Researcher: The target is a calcineurin-like phosphoesterase domain-containing protein from Caryophanon, possibly just one domain of it.

Target sequence: MQLAIISDLHSNTKALKAVLKHIEDVAPQAPIICLGDLFECTVSKKKAQHLRNMSLEHAAITSEKFQKLLRFLTIRGNQEERIAKVTGLEKFEHYPETITIDDLLFIHGHQFEWSVDWTPTFPNYPQRIIFFGHSHQAAYYVDNLRILAKPNAVLYTEHVTQSFINVGSVVDHLEWALYDTVAKTVTFKKVGY

Starting minibinder: MELEEFAEKLKNDKEFQRQFMATAQGLDFEDAFISWYNILNGGKNSEEELKKIFKKFKELLKK

The predicted pose of the binder on its target:
């Protein structure tokens, strides 16, 4: 089967619609997994340390139109964690931090250590393929080498022992990844390409 | 994966159970079931078929 992976929506209805349309055109039966940062929190990290009991409408950019599009598996990103902290809403506390399926790990990536230039240091994971986002940079990492992904680039994951795959961002770049479970390939997708 | 195998996995695989329950609390229960079942069945079912399978799953839960 084919699996579509998206990340970093940041409450952008237009971008999400464009990516969902592109997924329907390219892989109409592919299930979708979102890696988190569904919402854009209105409160900075520093201010969030001191804010509690906010309503959702004040803590996150959102609309009924946007929320109706969220019909796929998701995990939480750092935006959902912040919204949960300032609102206390149970829904945002209950999003899973990770999903594991066979040899696949789905994680937002804010859990990693990040250098000033947005270079991640990866934990040891037992999975063969780790899908993440957070930096909004479509790339793959093999043998500690970062390779920026061009639209329609294909990674043959069976050629390497382990792959870390940044799927890019919906909000900034209209990016997503297509995983073929039979071919064991990741294709980096972008609307317009 | 058949519906009976999905139910077995939900009962006996503690990691899968944890992931499903977390997802179902954050999502609508129907959406969580349909998404998980579709992924674990290789994406071969149409949306209409998945809705019928969900109705059958609910009947199995009533006992």
């Amino acid at each position: 089967m084919q699996l579509a992976i998206i990340s970093d929506l940041h409450s952008n209805t237009k971008a999400l619609k464009a990516v969902l349309k592109h997924i329907e055109d390219v892989a109409p039966q592919a299930p979708i997994i979102c890696l988190g940062d569904l919402f854009e929190c209105t409160v900075s990290k520093k201010k969030a340390q001191h804010l509690r009991n906010m309503s959702l409408e004040h803590a996150a950019i959102t609309s009924e139109k946007f929320q109706k599009l969220l019909r796929f598996l998701t995990i939480r990103g750092n935006q959902e964690e912040r919204i949960a902290k300032v609102t206390g809403l149970e829904k945002f506390e209950h999003y899973p931090e990770t999903i594991t399926i066979d040899d696949l790990l789905f994680i937002h990536g804010h859990q990693f250590e990040w250098s000033v230039d947005w270079t991640p240091t990866f934990p040891n994971y037992p999975q063969r393929i780790i899908f993440f986002g957070h930096s909004h940079q479509a790339a793959y990492y093999v043998d500690n080498l970062r390779i920026l992904a061009k639209p329609n680039a294909v990674l043959y994951t069976e050629h390497v022992t382990q792959s870390f795959i940044n799927v890019g961002s919906v909000v900034d770049h209209l990016e997503w990844a297509l995983y073929d479970t039979v071919a064991k390939t990741v294709t980096f997708k972008k609307v317009g390409y | 994966m058949e519906l009976e195998e999905f139910a077995e996995k939900l009962k006996n695989d503690k990691e899968f159970q944890r992931q499903f329950m977390a997802t179902a609390q954050g999502l609508d229960f129907e959406d969580a079931f349909i998404s998980w079942y579709n992924i674990l069945n290789g994406g071969k079912n149409s949306e209409e078929e998945l809705k019928k399978i969900f109705k059958k799953f609910k009947e199995l839960l009533k006992k």

Modeller: All structures and binding effects here are computed predictions, not experimental measurements.

Researcher: Does the Q19S+G26L variant hold onto the target as well as the starting design?

Modeller: No, it is predicted to hold on less well. In the binder's second helix, Q19 originally rests against target I99 and hydrogen-bonds to T100, while G26 only grazes target K91, H94 and Y95. Serine may be too short for glutamine's bonds, but the variant has no reliable pose to show which edit matters.

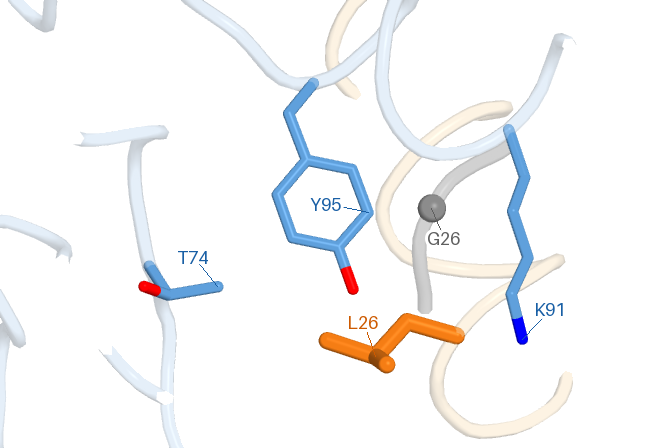
G26L near target T74, K91 and Y95, with the old side chain gray, the new one orange and target residues blue. Each close-up shows one of several predicted models, with close polar atoms joined by dashes; the description keeps to bonds found in a majority of the models.

Researcher: What would you expect from Q19M+K44A?

Modeller: Much weaker binding, probably. Methionine lacks the amide that binder Q19 offers target T100, and alanine trims a loop lysine that only brushes target Q29. Losing the amide is a plausible cause, though the edits come together and the pose is uncertain.

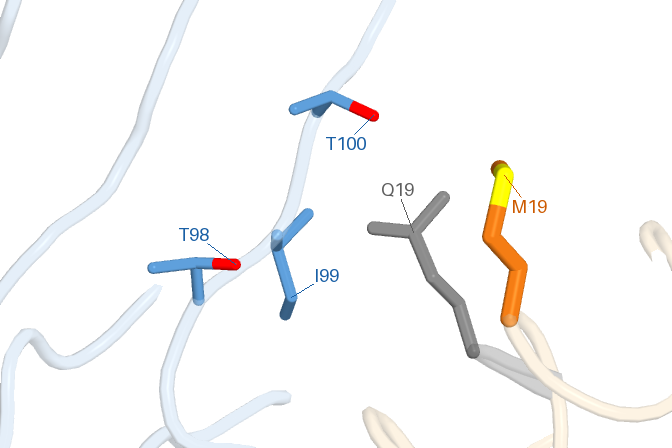
Q19M laid onto the earlier pose, near target T98, I99 and T100.

Researcher: Would G26W+N38W be a step backward?

Modeller: Yes, predicted binding worsens sharply. Both binder positions had only glancing contacts, G26 around target Y95 and N38, in the third helix, with target P31. Two tryptophans may be hard to accommodate, but without a dependable pose I can't single out either.

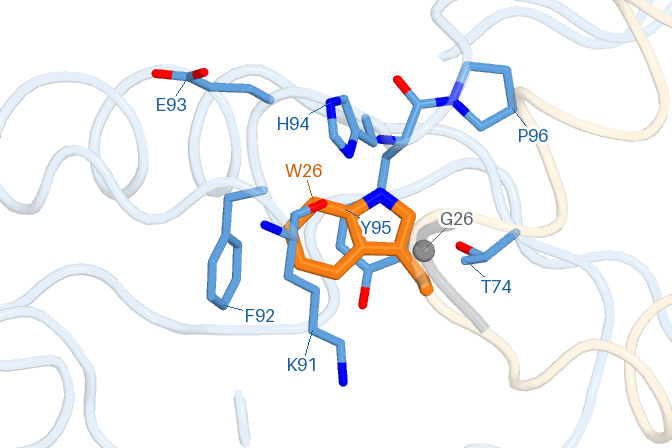
G26W laid onto the earlier pose, near target T74, K91, H94, Y95 and P96.

Researcher: What verdict would you give R18K+I39V?

Modeller: Very favourable; predicted binding goes far up, making this the best design so far. Neither arginine nor lysine at binder position 18 steadily touches the target. V39, in the third helix, keeps isoleucine's hydrophobic partners, target P31, I33 and L73, and binder N38 now settles against P31. The smaller valine may seat the helix better, but these contacts hardly explain so large a gain.

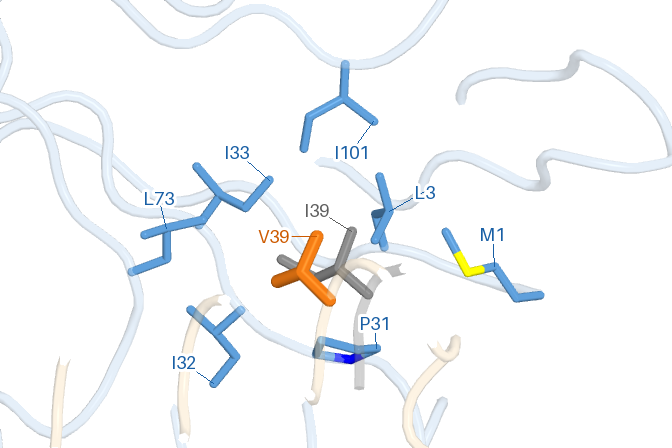
I39V among target L3, P31, I33, L73 and I101.

Researcher: With those edits carried forward, is Q19F+Q25M likely to gain or lose affinity?

Modeller: Likely to lose a great deal. Binder F19 still touches target I99 but cannot make the hydrogen bond to T100. In the same helix, M25 gives up glutamine's bond to target H94 and lies against L70, T74, K91 and Y95. The whole pose shifts, suggesting that the two glutamines help position this helix.

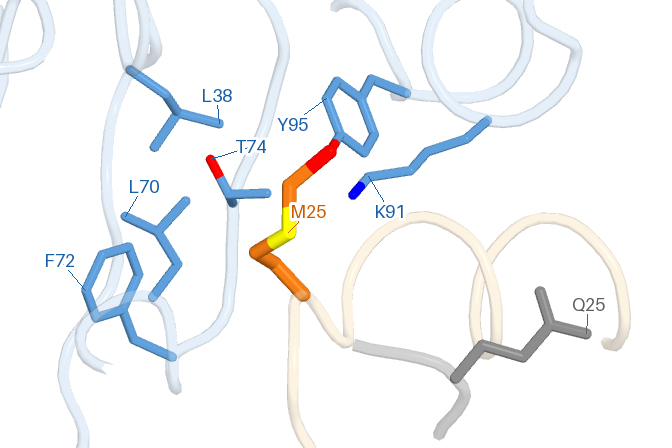
Q25M near target L70, F72, T74, K91 and Y95, with the old binder laid onto the new pose.

Researcher: Does G26L+V39I hold on as well as the best design so far?

Modeller: No, the predicted hold is weaker. Binder L26 leans on target Y95, replacing glycine's backbone hydrogen bond to it. I39 reaches target L3 and I101 but leaves L73, and binder Q19 and N38 lose links to target T100 and P31. This fits a preference for valine at 39, although G26L could be responsible too.

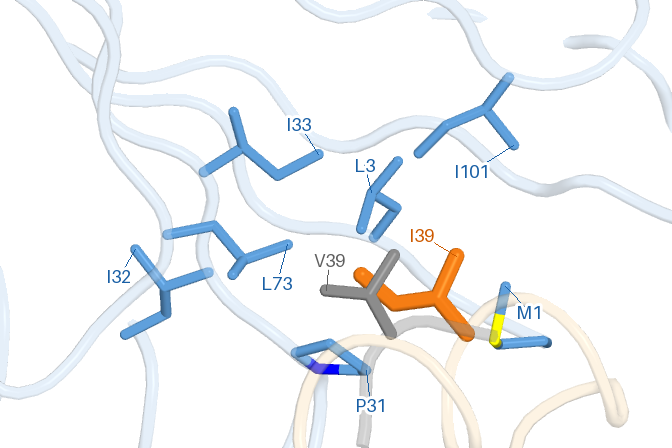
V39I among target L3, P31, I33, L73 and I101.

Researcher: What would you expect from A22D+T23V?

Modeller: Expect far weaker binding. In the second helix, D22 touches target P96 as alanine did, and V23 firms up threonine's faint contacts with target L73 and P96. Elsewhere, the binder loses its bond from Q19 to target T100 and its contacts from L27 to Y95 and W36 to I101. Putting a charge against nonpolar proline may be costly, though that edit isn't isolated.

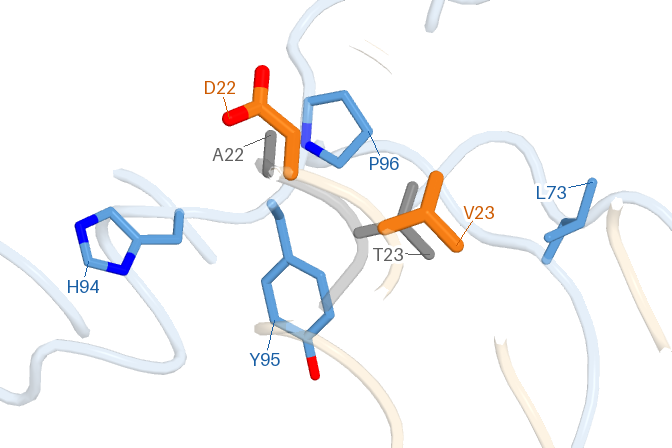
A22D+T23V near target L73, H94, Y95 and P96.

Researcher: Would Q19R be a step backward?

Modeller: Yes, a big one in the predictions, with no trustworthy pose remaining. Binder Q19 lay against target I99 and bonded to T100. Arginine can also donate hydrogen bonds, so its extra length or charge presumably suits this spot poorly.

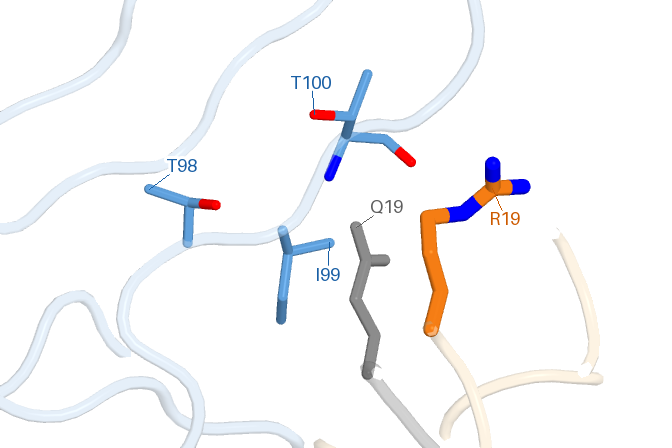
Q19R near target T98, I99 and T100.

Researcher: What is your verdict on G26Y+N38S?

Modeller: Favourable; computed binding goes up, and this becomes the best design so far. Binder Y26 lays its ring against target T74 and Y95 and hydrogen-bonds to the T74 backbone, while S38 keeps the contact with target P31. Binder D28 gains a salt bridge to target R71, though Q19 and Q25 lose their hydrogen bonds. Tyrosine's combination of ring and hydroxyl may suit this partly polar site, but serine could contribute too.

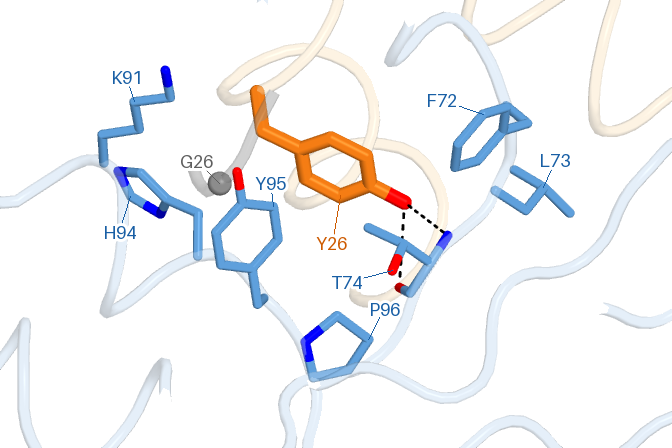
G26Y near target F72, L73, T74, K91 and Y95.

Researcher: Building on that, is G42L likely to gain or lose affinity?

Modeller: Likely to gain, so it joins the best design so far. In the loop after the binder's third helix, glycine made a backbone hydrogen bond with target Q2. Leucine instead nestles against target I101 and T181, plausibly covering nonpolar surface. The second helix also adjusts, bringing binder K18 against target H94, Q19 against P96 and A22 against K91.

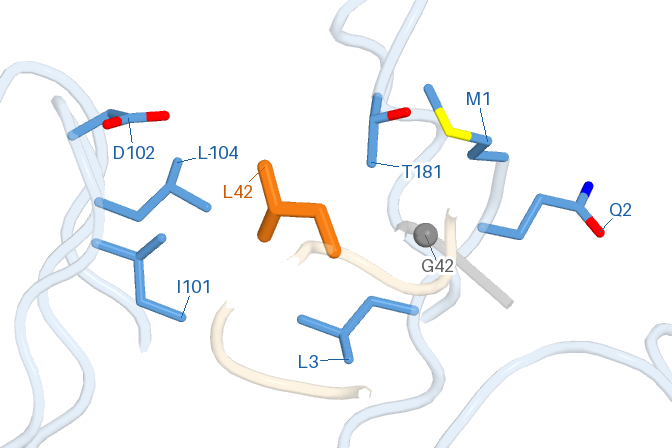
G42L near target M1, Q2, I101 and T181.

Researcher: Does K18T+L42K hold on just as well?

Modeller: No, it is modelled to hold on less well. The shorter binder T18 loses lysine's contact with target H94. K42 gains a salt bridge to target D102, a backbone bond with Q2 and a contact with M1, but leaves I101. The new polar links apparently don't make up for what the two edits remove.

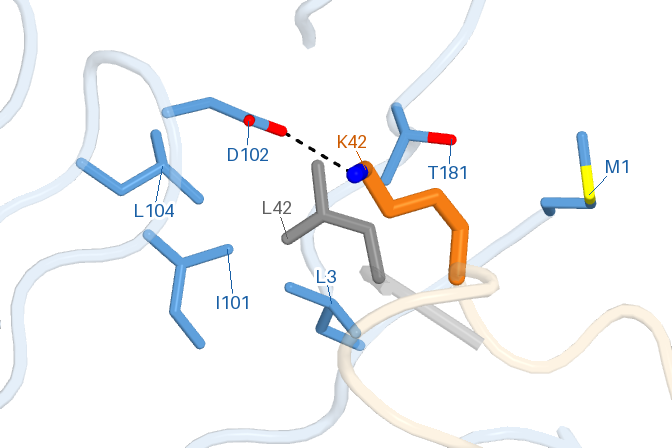
L42K near target M1, I101, D102 and T181.

Researcher: What would you expect from Y26G+L27M?

Modeller: Roughly unchanged binding is expected, so the best design so far stays. Binder G26 loses all of tyrosine's contacts, including hydrogen bonds to the target backbone at R71, F72 and T74. Neighbouring M27 still touches R71, and binder T23 now meets target L73, Y95 and P96. That may compensate, and it suggests tyrosine is not indispensable.

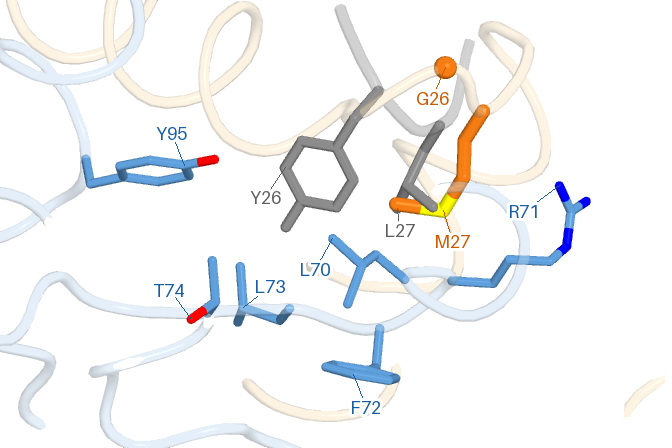
Y26G+L27M near target L70, R71, F72, T74 and Y95.

Researcher: Would Q19R+L27F be a step backward?

Modeller: Yes, modelled binding worsens. Binder R19 keeps the contact with target P96. F27 touches target R71 and F72 but loses leucine's backbone bond to R71, and binder Y26 loses its bonds to target F72 and T74. The new ring may displace the tyrosine, although Q19R was already unfavourable alone in an earlier design.

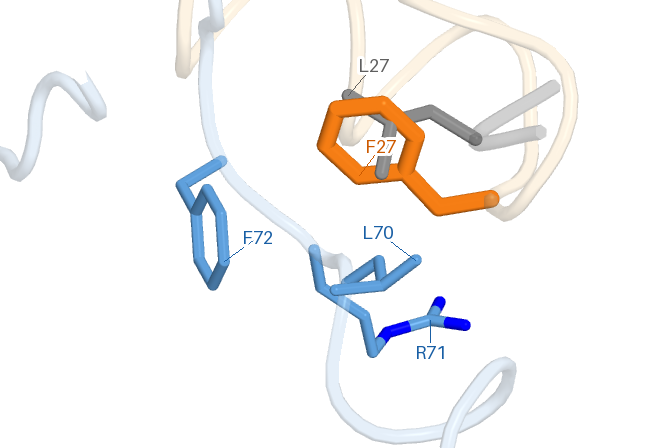
L27F near target L70, R71 and F72.

Researcher: What verdict would you give A22G+Y26H?

Modeller: Unfavourable; predicted binding goes down. Without alanine's methyl, binder position 22 only skims target K91, H94 and Y95, and glycine may also loosen the helix. H26 keeps several of tyrosine's contacts and adds a hydrogen bond to target Y95, but no longer reaches T74. Since position 26 tolerated glycine alongside L27M, I suspect A22G, without being able to separate the two.

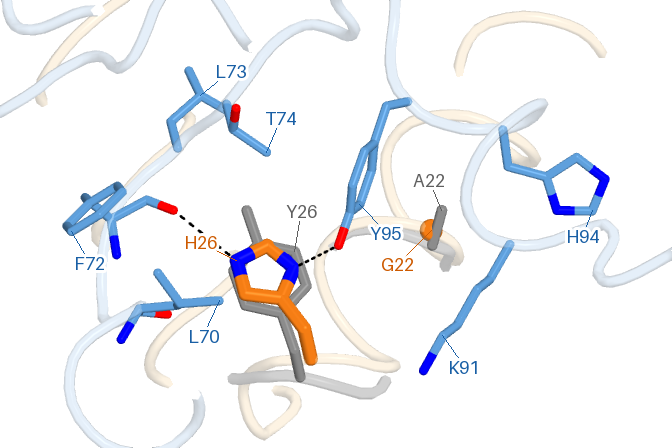
A22G+Y26H near target L70, F72, T74, K91, H94 and Y95.

Researcher: Is L42N likely to gain or lose affinity?

Modeller: Likely to lose heavily. Binder N42 touches target M1 and T181 and makes the backbone bond with Q2, but leaves I101. Binder K18 and A22 also lose contacts around target K91, H94 and Y95. Asparagine is close to leucine in size, so hydrophobic character seems to be what counts here.

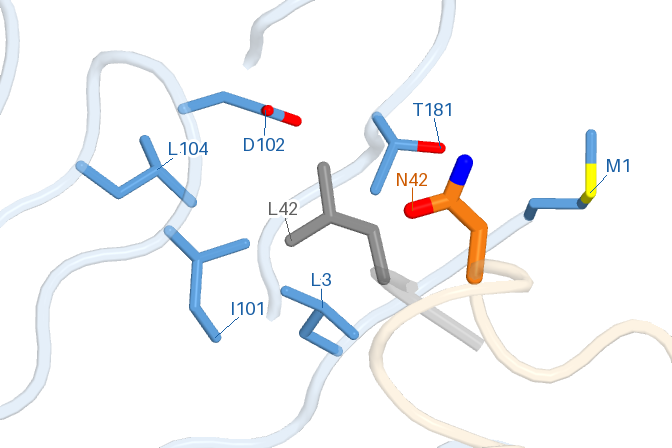
L42N near target M1, I101, D102 and T181.

Researcher: Which design is best overall, and what does this target want from a binder?

Modeller: The best carries R18K+G26Y+N38S+I39V+G42L. It is predicted to bind far better than the start, with a confidently modelled interface.

Final sequence: MELEEFAEKLKNDKEFQKQFMATAQYLDFEDAFISWYSVLNLGKNSEEELKKIFKKFKELLKK

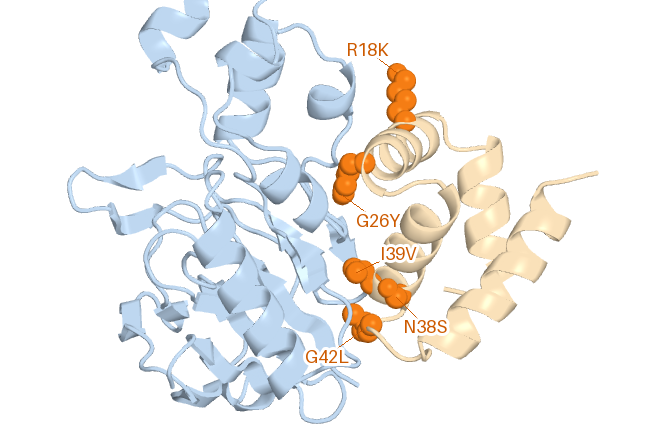
The final complex, with the target pale blue, the binder pale orange and side chains that differ from the start as orange spheres.

The predictions favor hydrophobic side chains from the binder's third helix and following loop: W36 against target L73, P96 and I99, a compact V39 against L3, I33 and L73, and L40 and L42 against I101. Leucine at 42 is the clearest single gain. Nearby, binder S38 meets target P31, and D31 forms a salt bridge with target R71.

On the second helix, they favor glutamine at 19, a small nonpolar alanine at 22 against target K91, H94 and Y95, and K18 and Q25 alongside. Binder Y26 offers both a ring and hydrogen bonds to the target loop spanning L70 to T74, although glycine paired with M27 does about as well.

The clearest things to avoid are arginine at binder position 19 and asparagine at 42. With less certainty, because the edits came in pairs, the predictions also discourage other replacements of Q19, lysine at 42, aspartate or glycine at 22, leucine at 26, and tryptophans at both 26 and 38.